The target is a bacterial ACT domain-containing protein.

Target sequence: MVFVKWESLNIYNYNLIASLHNEKGALAEFLTYLVKLNIDINSIELGKESNTYIKYCEIGFESKESDIQMLKNKIDKKIKVIQLIRTDDAYKN

Starting minibinder sequence: EPREEFDFDDFPFLSEEMRESFKSYLSYIQDGDGTVPYFRFEAPPGVDRSSERYRRMILDFVAFIEVFLLSS

Structure prediction before any mutation:
Amino acid sequence: MVFVKWESLNIYNYNLIASLHNEKGALAEFLTYLVKLNIDINSIELGKESNTYIKYCEIGFESKESDIQMLKNKIDKKIKVIQLIRTDDAYKN
Amino acid sequence: EPREEFDFDDFPFLSEEMRESFKSYLSYIQDGDGTVPYFRFEAPPGVDRSSERYRRMILDFVAFIEVFLLSS
């Protein structure tokens, strides 16, 4: 009998806060990387201005819970992660 | 005032809401006003977020936004 582990099918919403180098194309390059990881991006938020050398972004996405640590490890190598949290319980109108 | 050098009509996949939201955000970052302190792109209702069309739309829009977020 072939079973797919059910925990690998648990999909949650996550919010990633990351700092980007303030250079042309940094956000587009990062999003291209996320797309290559097959992450389902729900939202992109550009917030309060940082200094001229660093900018911040928030990325809302869906991920399997079983994948999130691997995704965090890969993203940490690419960009400075400030925060990565699950947001399913914090959804607002 | 070359703020709208980039013609939104070149990106027909952007909704009118997204265009207006981005214009508001530009006013915020240029004027420093706290009224609209962020810009949020959200996936349109019913869109297939795994599709090439959606993924291309995000990348094109982000590349457009970064024109206005460049610094020295």
């Amino acid at each position: 009998m072939v079973f797919v582990k059910w925990e690998s099918l648990n999909i949650y919403n996550y919010n990633l806060i990351a700092s980007l180098h303030n250079e042309k194309g940094a956000l587009a390059e990062f999003l291209t990387y996320l797309v290559k990881l097959n992450i389902d991006i729900n939202s992109i938020e550009l917030g309060k201005e940082s200094n001229t050398y660093i900018k911040y972004c928030e990325i809302g996405f869906e991920s399997k819970e079983s994948d999130i640590q691997m995704l965090k490890n890969k993203i940490d190598k690419k960009i400075k992660v400030i925060q990565l949290i699950r947001t399913d319980d914090a959804y607002k109108n | 005032e070359p703020r709208e050098e980039f013609d939104f009509d070149d990106f027909p996949f952007l909704s009118e809401e997204m265009r207006e939201s981005f214009k508001s955000y530009l006013s915020y970052i240029q004027d420093g006003d706290g009224t609209v302190p962020y810009f949020r792109f959200e996936a349109p209702p019913g869109v297939d977020r795994s599709s090439e069309r959606y993924r291309r739309m995000i990348l094109d829009f982000v590349a457009f936004i970064e024109v206005f977020l460049l610094s020295s």

All structures and outcomes below come from a structural model and are plausible predictions that no experiment has checked.

## Variant 1: Tyr25→Phe and Phe41→Tyr

This pair came out behind the starting design in the prediction. The binder's Tyr25 had made no consistent target contact, whereas its Phe41 lay against the target's Ile44 and shared a backbone hydrogen bond with it. A hydroxyl might suit that greasy spot poorly, but the variant could not be placed reliably, and neither change was tested alone.

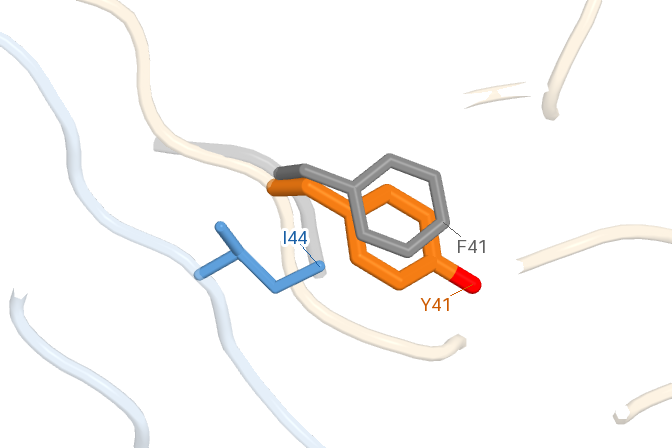
Phe41→Tyr beside the target's Ile44, with the old side chain gray, the new one orange and target residues blue. In every panel, a dashed line is a polar contact in that particular model; the text goes by what most predictions agree on, which may be fewer bonds.

## Variant 2: Pro37→Ile

The prediction put this change far ahead, making it the incumbent. Pro37, in the binder's second strand, had only grazed the target's Leu46, Gly47 and Lys48. Ile37 formed a backbone hydrogen bond with Lys48, which the binder's Phe68 and Leu69 now also touched. Proline lacks a backbone NH, so replacing it probably let the strands pair further.

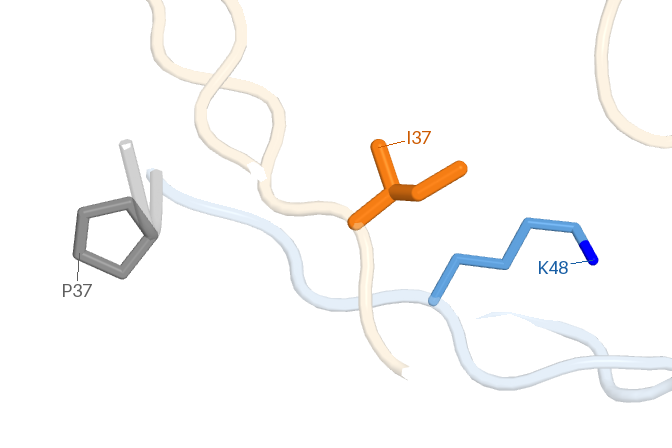
Pro37→Ile near the target's Lys48, with the old binder laid onto the new pose.

## Variant 3: Phe41→Asp and Leu70→Phe

Together these fell far behind in the prediction. The binder's Phe41 had covered the target's Ile44, and its helical Leu70 had rested on the target's Lys24. Burying a charge against isoleucine is usually costly, but without a dependable pose or separate tests, that explanation remained tentative.

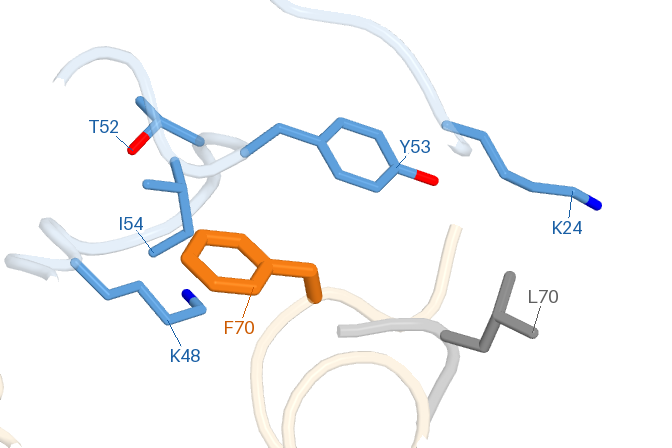
Leu70→Phe laid onto the earlier design's pose, with the target's Lys24, Lys48, Thr52, Tyr53 and Ile54.

## Variant 4: Tyr38→Ala and Val62→Ala

This variant came out ahead in the prediction, and both changes were kept. On the binder's strand, Tyr38 had lain over the target's Gly47, while Ala38 touched Glu45. In the binder's second helix, Val62 had met the target's Ala28 and Leu31, while Ala62 met Leu27 and Ala28. Smaller side chains may have let the surfaces settle together, though neither change could be credited individually.

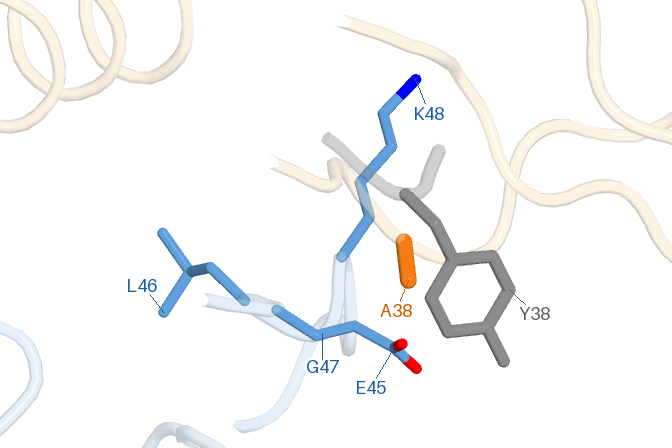
Tyr38→Ala with the target's Glu45, Leu46, Gly47 and Lys48.

## Variant 5: Phe39→Glu and Ile58→Ala

The model placed this pair far behind the incumbent. The binder's Glu39 kept the backbone hydrogen bond to the target's Leu46 but lost the phenylalanine's packing on Lys48. Its helical Ile58 had nestled against the target's Leu31, Ile41 and Ile44, a patch that alanine scarcely reached. Either loss of nonpolar contact could have been responsible.

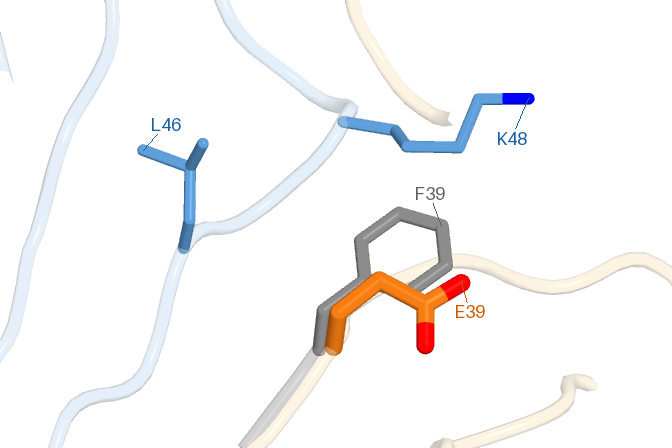
Phe39→Glu beside the target's Leu46 and Lys48.

## Variant 6: Phe61→Tyr

This change came out about level in the prediction and was not kept. Either ring, projecting from the binder's second helix, lay against the target's Ile44. The hydroxyl seemed to be tolerated without adding anything useful.

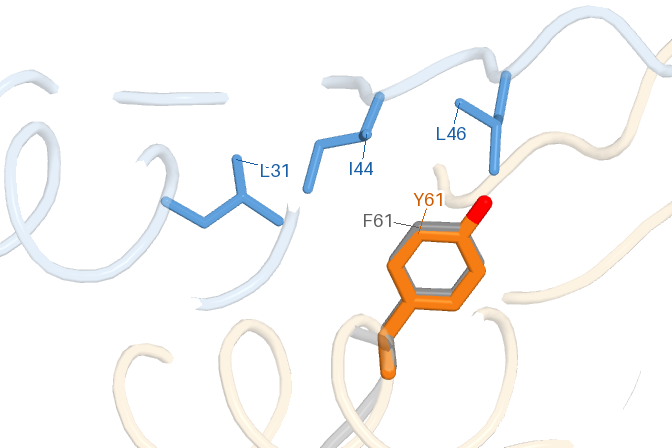
Phe61→Tyr with the target's Leu31, Ile44 and Leu46.

## Variant 7: Arg40→Glu and Tyr54→Ala

The prediction left this variant far behind, with no trustworthy pose. The binder's Arg40 had formed a salt bridge with the target's Glu45, which a glutamate would be expected to repel. Its Tyr54 had packed against the target's Ile41 and hydrogen-bonded to that residue's backbone, a bond alanine's side chain cannot make. Either change may have hurt.

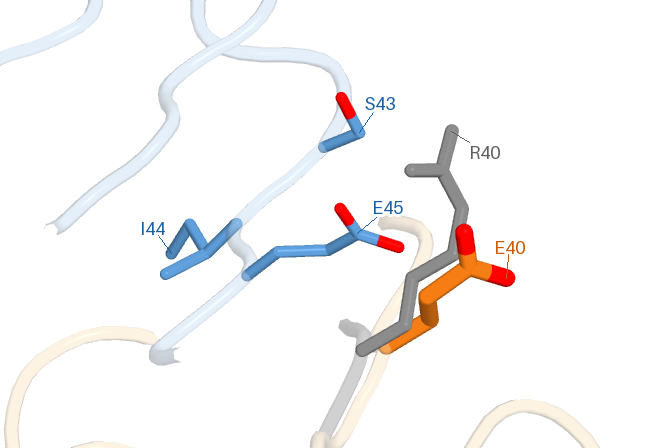
Arg40→Glu with the target's Ser43, Ile44 and Glu45.

## Variant 8: Val67→Asp

Aspartate came out ahead in the prediction and joined the incumbent. Val67, near the end of the binder's second helix, had no lasting target contact, whereas Asp67 formed a salt bridge with Lys24 in a target loop. Pairing charges at the interface's edge probably explained the gain, which came even though the binder's Tyr54 stopped packing on the target's Ile41.

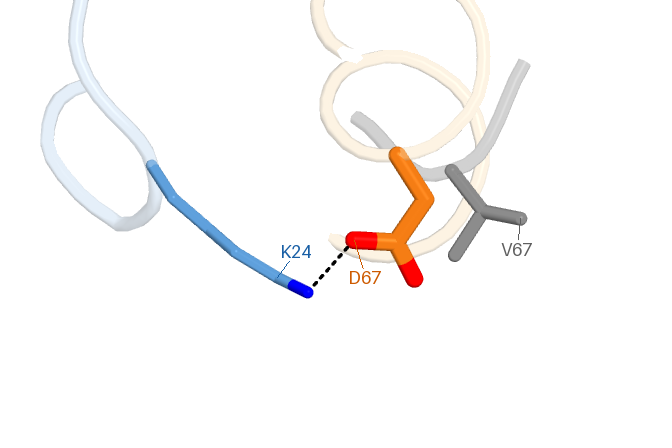
Val67→Asp beside the target's Lys24.

## Variant 9: Phe41→Leu

In the prediction, leucine finished far behind. It preserved the binder's backbone hydrogen bond with the target's Ile44 but not the ring's packing against it. The binder's Val36 and Phe39 also lost touch with the target's Lys48. With the surrounding residues unchanged, the smaller side chain seemed to fit less well.

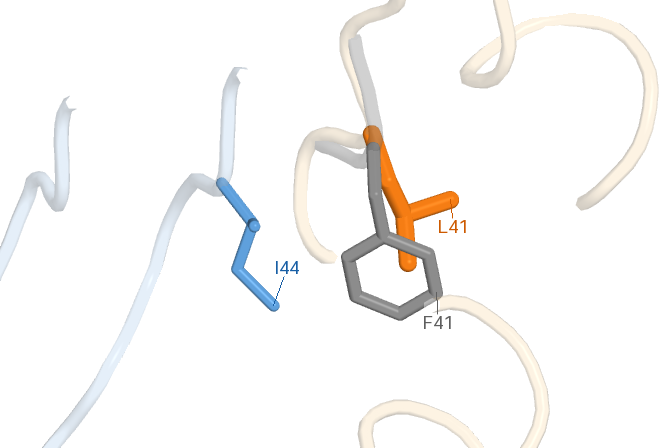
Phe41→Leu beside the target's Ile44.

## Variant 10: Phe41→Leu and Ile65→Ser

This combination ran about even with the incumbent in the prediction and was not adopted. The binder's Leu41 again lacked packing on the target's Ile44, while its helical Ser65 touched the target's Leu46, as isoleucine had. Serine therefore appeared to offset leucine's penalty. The binder's Arg40 gained a salt bridge to the target's Glu58, but the contacts did not clearly explain the recovery.

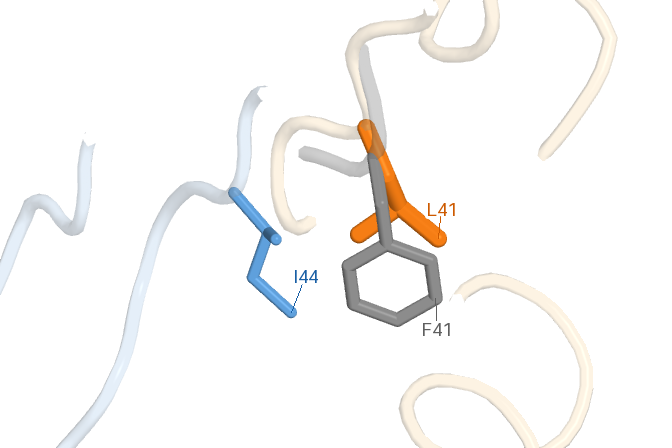
Phe41→Leu with the target's Ile44.

## Variant 11: Phe41→Trp

Tryptophan came out far behind in the prediction. It retained both the backbone hydrogen bond and the packing with the target's Ile44, although the binder's Arg55 lost a hydrogen bond to the target's Asn38. The larger ring may have strained the fit, but the contacts hardly accounted for so large a drop.

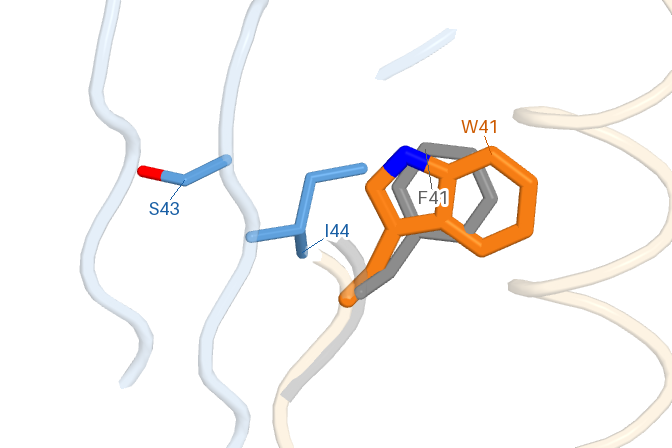
Phe41→Trp with the target's Ser43 and Ile44.

## Variant 12: Val36→Pro

The prediction put this variant neither ahead nor behind, so valine stayed. Val36, in the loop before the binder's second strand, had leaned on the target's Lys48, which proline only brushed. That contact apparently mattered little.

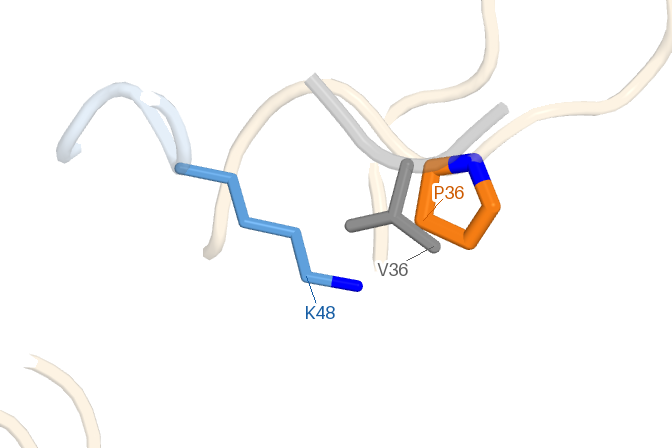
Val36→Pro near the target's Lys48.

## Variant 13: Arg40→Gln

This change dropped far behind in the prediction. The binder's Gln40 touched and hydrogen-bonded to the target's Glu45, but a neutral amide could not preserve arginine's salt bridge. Contacts with the target's Ser43 and Lys48 also disappeared. The result suggested that positive charge mattered at this position.

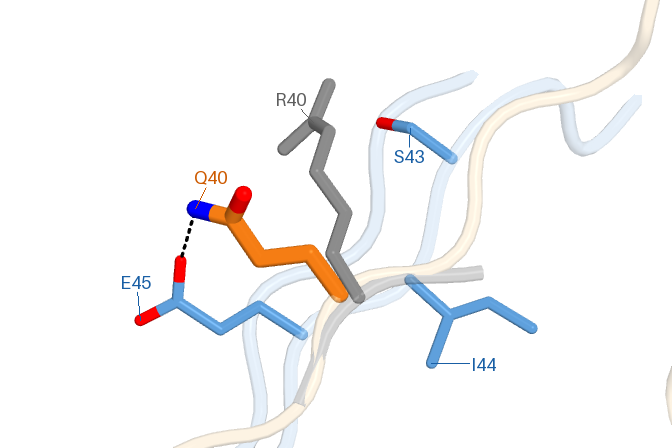
Arg40→Gln with the target's Ser43, Ile44 and Glu45.

## Variant 14: Ile29→Met

Methionine trailed the incumbent in the prediction. Ile29, in the binder's first strand, had packed against the target's Glu45, with which Met29 made only glancing contact. Isoleucine's branched shape, which favors strands, may have supported that packing better than a flexible chain.

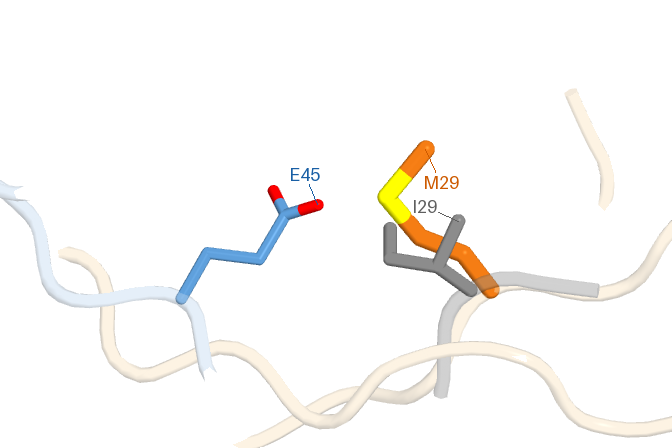
Ile29→Met beside the target's Glu45.

## Variant 15: Ile29→Arg

Arginine landed far behind in the prediction. It replaced isoleucine's packing with a salt bridge to the target's Glu45 and a hydrogen bond to the target's Tyr56. However, the binder's Val36 and Phe39 lost contact with the target's Lys48, and its Glu42 with the target's Ser43. The long side chain may have disturbed the neighboring strand, outweighing the new bonds.

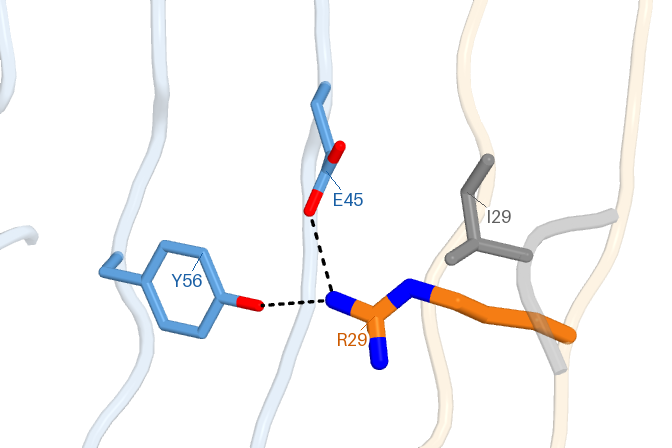
Ile29→Arg with the target's Glu45 and Tyr56.

## Variant 16: Ala38→Ile and Phe41→Tyr

These changes came out far behind in the prediction, and the pose was uncertain. The binder's Ala38 had touched the target's Glu45, and its Phe41 the target's Ile44. Added bulk at either site might have crowded the paired strands. Both variants carrying Tyr41 had fallen behind, but neither isolated it.

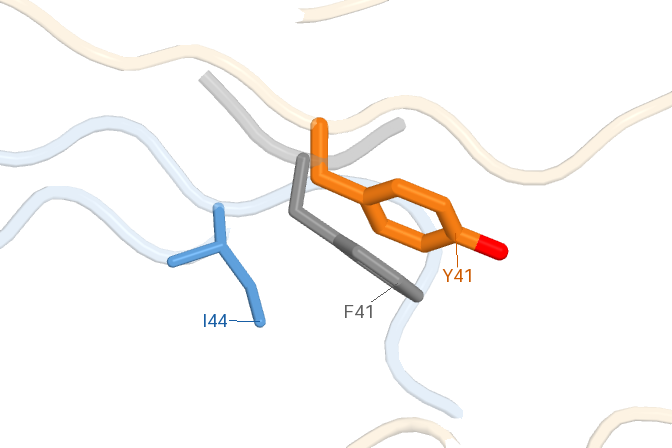
Phe41→Tyr beside the target's Ile44.

## Variant 17: Phe39→Leu and Phe41→Leu

The model ranked this pair far behind. The binder's leucines kept the backbone hydrogen bonds to the target's Leu46 and Ile44, but lost the rings' packing on Lys48 and Ile44, respectively. Since Phe41→Leu alone had also caused a large drop, the part played by Leu39 remained unclear.

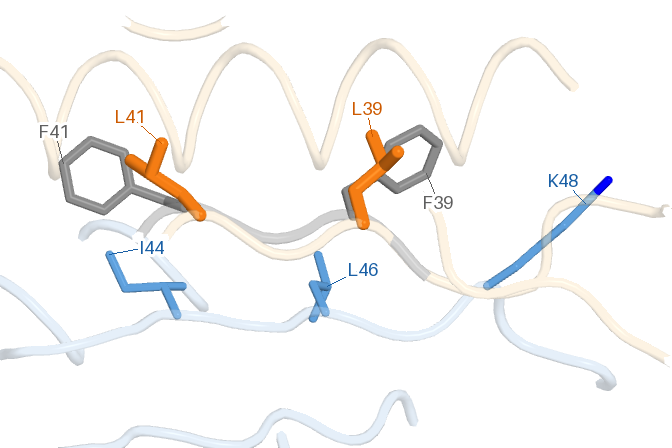
Phe39→Leu and Phe41→Leu with the target's Ile44, Leu46 and Lys48.

## The final design

The best design was variant 8, carrying Pro37→Ile, Tyr38→Ala, Val62→Ala and Val67→Asp. It came out far ahead of the start in the prediction, with a confidently modelled interface.

Final sequence: EPREEFDFDDFPFLSEEMRESFKSYLSYIQDGDGTVIAFRFEAPPGVDRSSERYRRMILDFAAFIEDFLLSS

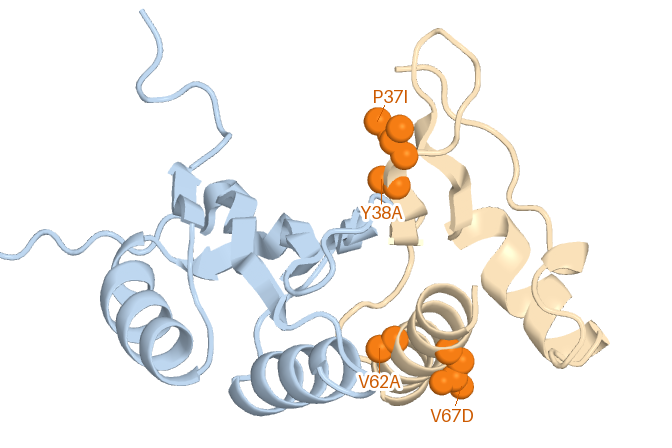
The final complex, with the target pale blue, the binder pale orange and the changed side chains as orange spheres.

## What the target wants

The predictions favored a binder strand whose backbone at positions 37, 39, 41 and 43 paired with the target's Lys48, Leu46, Ile44 and Asn42. Isoleucine served far better than proline at 37. Phenylalanine was the safest choice at 41: tryptophan fell far behind, as did leucine unless Ser65 accompanied it. Beside the target's Glu45, the model preferred a positive arginine at binder position 40 and a branched isoleucine at 29.

Along the binder's helix, the favored design had nonpolar Ile58 against the target's Leu31, Ile41 and Ile44, Glu66 hydrogen-bonding to the target's backbone from Gly25 to Leu27, and acidic Asp67 facing the target's Lys24. Small side chains at binder positions 38 and 62 were favored as a pair.

The predictions argued against removing the binder's charge at 40, placing long flexible residues at 29, or stripping nonpolar bulk from 39 and 58 together. A new salt bridge was no guarantee of improvement, and appeared most useful where it left the existing packing largely intact.